The binder covers a surface built mostly from loops, where exposed leucines and phenylalanines lie among acidic side chains. That surface belongs to the target, the delta subunit of coenzyme F420-reducing hydrogenase from Methanomicrobiales.

Target sequence: MDGLFPEIIIAGVGNELFGDDGFGPVVIRALADYELPDNVKAMDVGLGGPHLIFSMLDPEVTKKLIIVDAMDFGGKPGDVTKIPADLLPEGRGERYMDAHSGNLLDPIGRLKGKMDIVIIGCQPGYIPAPDSEDFALELSPEVQGAVPKTVTVILQELES

Starting design, a helical minibinder of 81 residues: HERLKRVLRRFTRLARREGVSPEVRDVMYGVFMQVLRDGDEDALDKLEKDREKWMKKIIEMAAELDPVEAVDAVLEELRNA

All structures and binding effects here are computed by a model, not measured.

At the start, the binder's first helix rests L4, K5 and L8 on a hydrophobic patch formed by target L17, F135 and L137, and points R9, R13 and R16 at target E133. Its second helix adds Y29, M33 and L36 around the same patch, while R37 pairs with target E16 and D44. Each variant is made from the current lead, initially this design. Residues are the binder's unless labelled as the target's.

Think of R9N+G30M as a predicted downgrade to binding. N9 keeps the arginine's hydrogen bond to the target E133 backbone and its packing against target E133 and F135, and M30 settles against target L47. However, H1 loses target E138. Removing a positive charge beside an acidic loop may outweigh the added packing, though the two mutations are not separated.

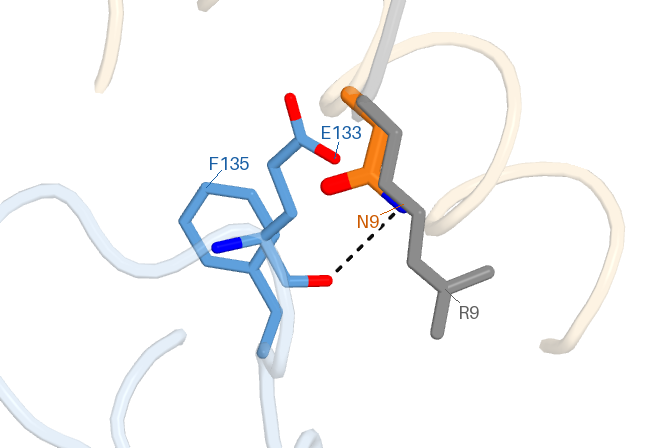
R9N beside target E133 and F135, with the old side chain gray, the new one orange and target residues blue. The close-ups each come from a single predicted structure, whose polar contacts are dashed; only those that persist from model to model count as bonds in the text.

For the binder carrying L8I+R16H, modelled association is disfavored relative to the current lead. I8 keeps target F135 but no longer reaches target L17. H16, shorter than arginine and mostly neutral, gives up both the salt bridge to target E133 and the hydrogen bond to the target D131 backbone. Either loss could be responsible.

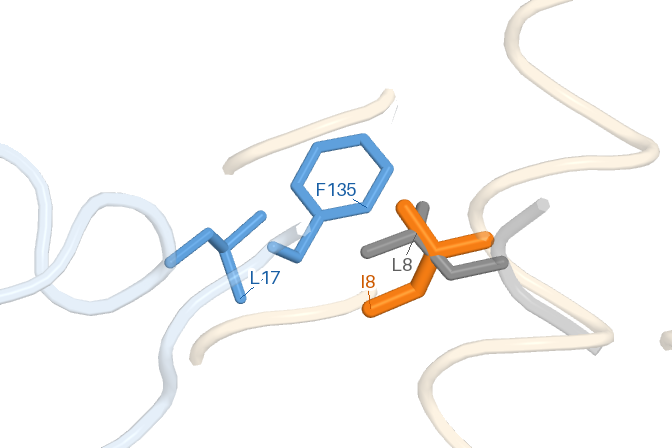
L8I with target L17 and F135.

One would expect the Q34G+V71A variant to bind more tightly than the current lead, which it replaces. Neither new residue makes a lasting target contact, and V71 only grazes target L47 beforehand. The gains appear elsewhere: Y29 meets target L47, V68 meets target L52, and D66 hydrogen-bonds to target H51. Smaller side chains may let the helices settle closer to this stretch.

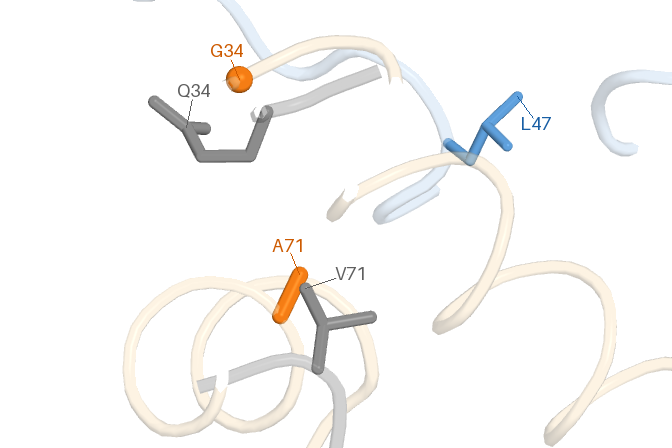
V71A and Q34G, shown with target L47.

Carrying L8I+R9E+L36H+R37L, the binder is predicted to be severely impaired in binding. It cannot be placed reliably on the target, so only the old contacts offer clues. R9E puts a negative charge by target E133, R37L removes the partner of target E16 and D44, and L36H makes the contact with target L137 more polar. L8I reshapes a side chain on the hydrophobic patch. Any of these could contribute.

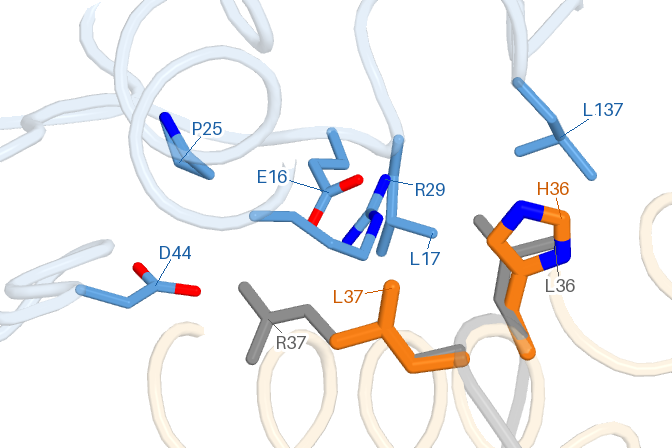
R37L and L36H laid onto the earlier design's pose, near target E16, R29, D44 and L137.

The computed outcome of L8V+D26I is a strongly destabilized complex, again with no dependable binding geometry. In the current lead, L8 spans target L17 and F135, and D26 lies against target L47. Valine may be too short for the first role, and isoleucine, despite being hydrophobic, may fit the second poorly. Both are also branched close to the backbone, which can be awkward in a helix.

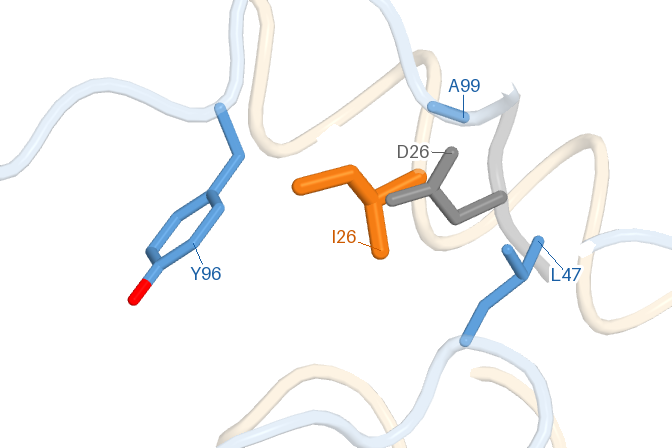
D26I with target L47, Y96 and A99.

F32V, within the binding region, strongly disfavors predicted binding. Phenylalanine rests against target L17, whereas valine hardly reaches it. Y29 also loses target L47, L36 loses target L137, and D66 loses its bond to target H51. Such scattered losses suggest that the ring helps hold the binding face in shape.

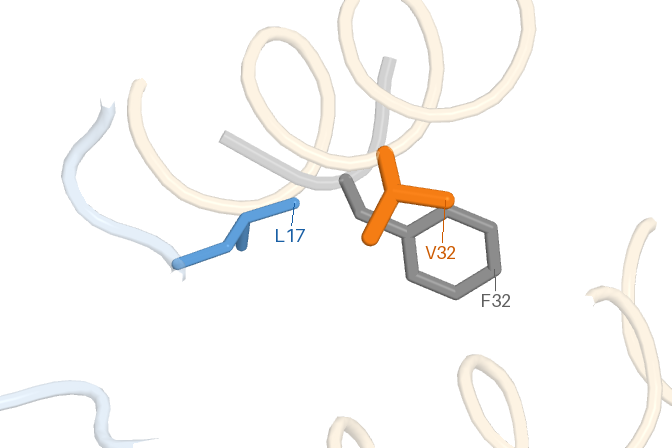
F32V next to target L17.

Think of M33T as an upgrade to modelled binding; it joins the current lead. Methionine presses against target N15 and L17, while threonine only brushes these and target E16. The contacts of D66 with target H51 and V68 with target L52 disappear too, so the contacts do not explain the gain. A compact side chain may simply be easier to accommodate against this loop.

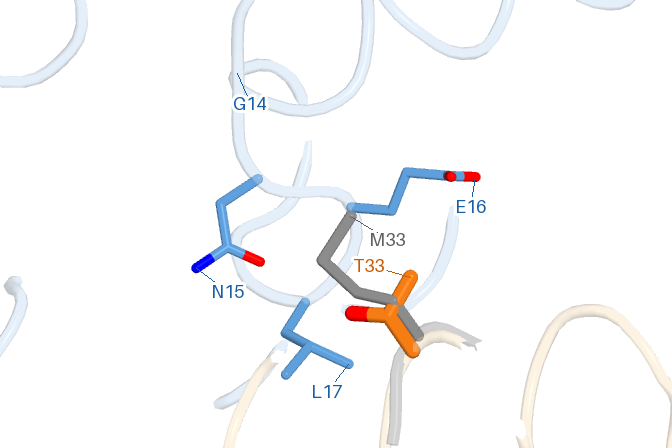
M33T beside target G14, N15, E16 and L17.

With L36M+R51P+D66T+P67I, association is predicted to be favored over the current lead, and all four mutations carry forward. M36 retains leucine's contact with target L137 and extends to target E16, plausibly because it is longer and more flexible. I67 skims target L47, while positions 51 and 66 have no persistent contact before or after. M36 is the most visible change at the interface, but the gain belongs to the set.

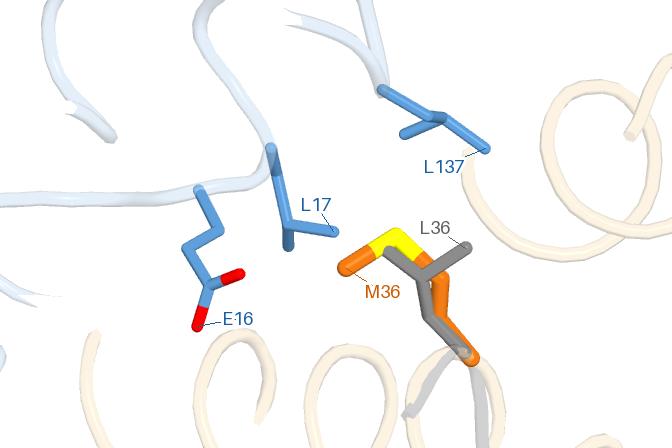
L36M among target E16, L17 and L137.

One would expect R13Y+T33N to bind more weakly than the current lead. N33 trades the packing that T33 now makes against target E16 for a hydrogen bond to target N15 and contact with target L17. Y13 loses both the arginine's packing and its salt bridge with target E133. The missing charge pair is a plausible cause, although N33 may also cost something.

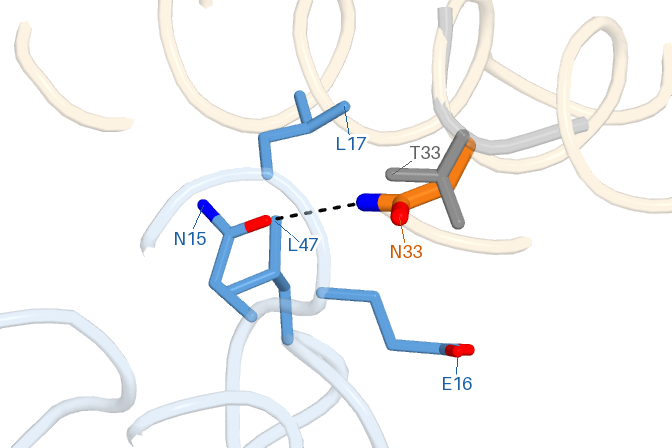
T33N with target N15, E16, L17 and L47.

Carrying H1Y+R9K, the binder is greatly impaired in computed binding. Y1 covers target L137 and E138 as histidine does. K9 keeps the charge and stays against target E133 and F135, but drops the hydrogen bond to the target E133 backbone. D26 also leaves target L47. Arginine's broad hydrogen-bonding group may matter beyond its charge, though H1Y could share the blame.

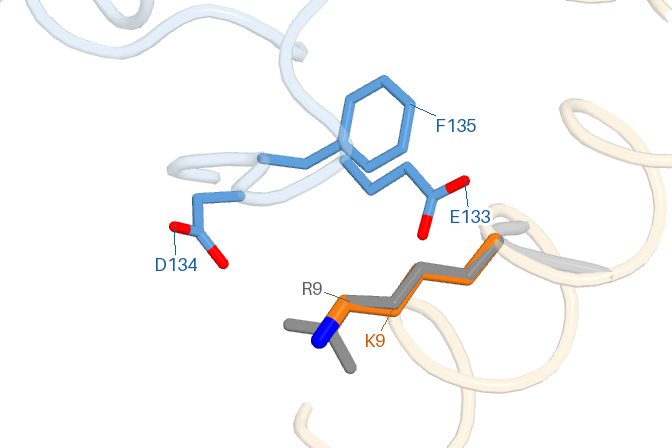
R9K alongside target E133, D134 and F135.

The predicted outcome of H1F+L8V+R9E+Y29R is a much less stable complex, and no trustworthy placement emerges. In the current lead, Y29 nestles among target L17, F18, L47 and F135, an oily setting that should suit arginine badly. The variant also shortens L8 on that patch, reverses the charge facing target E133 and replaces the histidine beside target E138, so no single cause can be assigned.

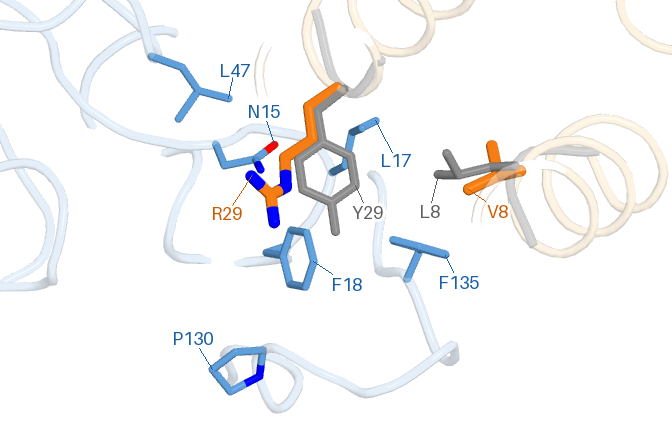
Y29R and L8V laid onto the earlier design's pose, with target L17, F18, L47 and F135.

T12V+R16K, in the first helix, disfavors modelled binding. V12 turns a glancing touch on target F135 into real packing, but K16 loses the salt bridge to target E133 and only grazes that residue and target D131. As at position 9, lysine preserves the charge without reproducing arginine's polar interaction, perhaps for lack of reach.

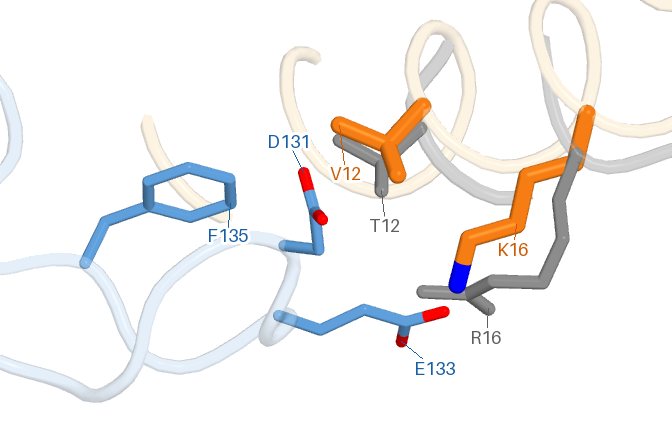
R16K and T12V near target D131, E133 and F135.

Think of R13L as an expected downgrade to binding. Leucine scarcely meets target E133 and cannot form the arginine's salt bridge, and L4 slips off target L137. This single mutation isolates the value of R13 and supports the idea that the lost charge pair also hurts the R13Y+T33N variant.

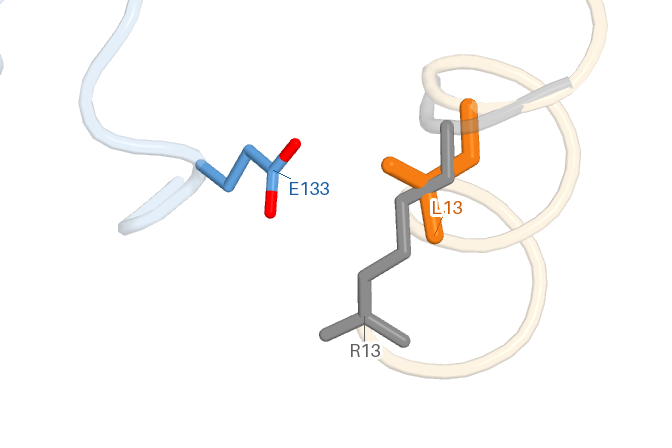
R13L facing target E133.

For K5M+F32L, predicted association is heavily disfavored relative to the current lead. M5 still lies against target F135 and L137 but lacks the hydrogen bond that K5 makes to the target F135 backbone, and R9 loses its packing on that residue. Position 32 has only marginal contact with target L17 before and after, so any cost there may arise within the binder.

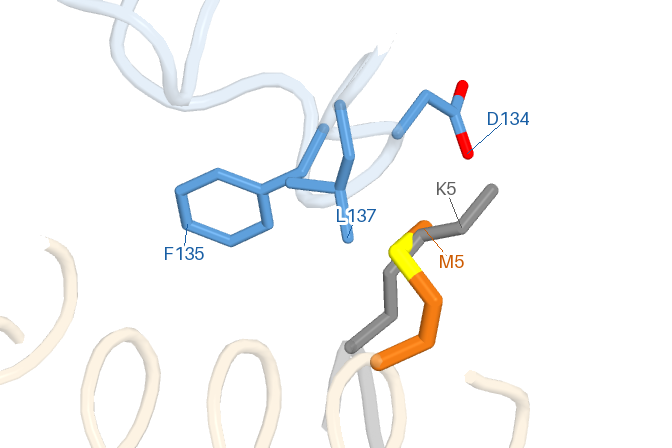
K5M with target D134, F135 and L137.

One would expect H1L+F32L to bind far more weakly than the current lead. The contacts do not show why: L1 keeps target L137 and E138, L32 still brushes target L17, and M36 gains contact with it. Every variant replacing F32 fares very poorly, consistent with a structural role for the ring. Those replacing H1 do too, but it is never changed alone.

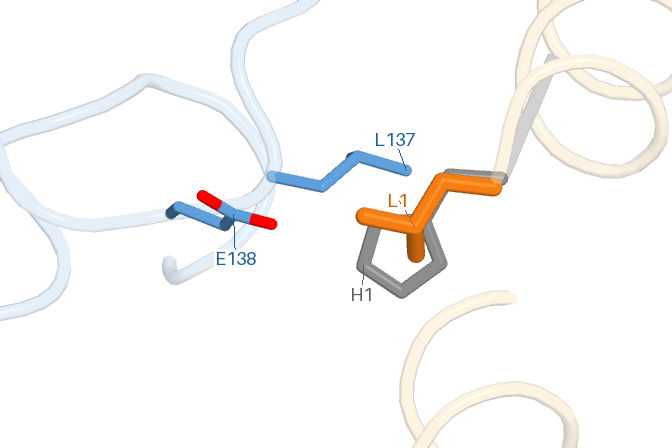
H1L beside target L137 and E138.

Carrying D26P, the binder is sharply impaired in predicted binding. Aspartate's packing against target L47 dwindles to a faint touch. Proline lacks a backbone amide hydrogen and restricts the chain's geometry, so it may distort the second helix, which carries much of the interface.

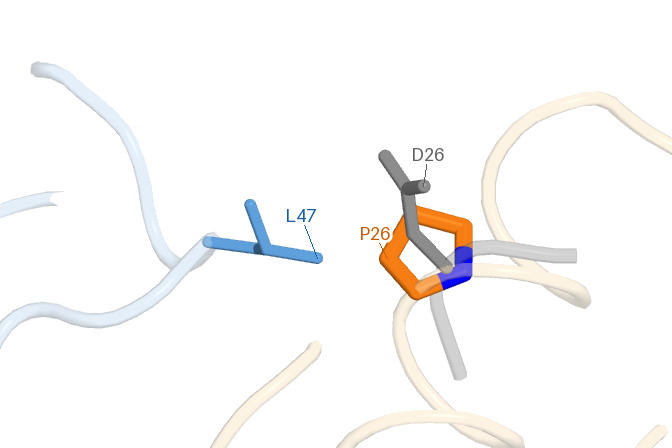
D26P next to target L47.

The best design overall is the starting binder with M33T+Q34G+L36M+R51P+D66T+P67I+V71A. It is predicted to bind far better than the start, with a confidently modelled interface.

Final sequence: HERLKRVLRRFTRLARREGVSPEVRDVMYGVFTGVMRDGDEDALDKLEKDPEKWMKKIIEMAAELTIVEAADAVLEELRNA

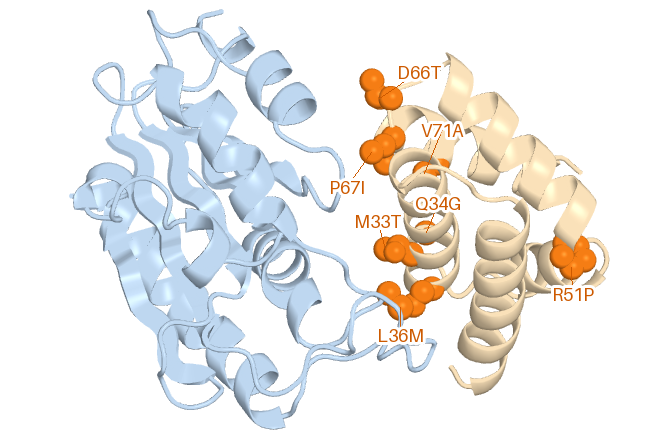
The whole final complex, with the target pale blue, the binder pale orange and side chains that differ from the start as orange spheres.

For this target, the predictions favor a hydrophobic centre flanked by positive charge. Leucine at position 8 and tyrosine at 29 cover target L17 and F135, with the tyrosine also reaching target F18 and L47, while H1, L4 and M36 gather around target L137. On one flank, arginines at 9, 13 and 16 engage target E133, and K5 bonds to the target F135 backbone. On the other, R37 pairs with target E16 and D44.

Single mutations give the clearest support to arginine at 13, phenylalanine at 32 and threonine over methionine at 33; most other preferences are inferred from contacts and combined mutations. The predictions argue against proline at 26, a smaller side chain at 32, a charge in the hydrophobic centre, isoleucine or valine at 8, and replacing the arginines around target E133, even with lysine.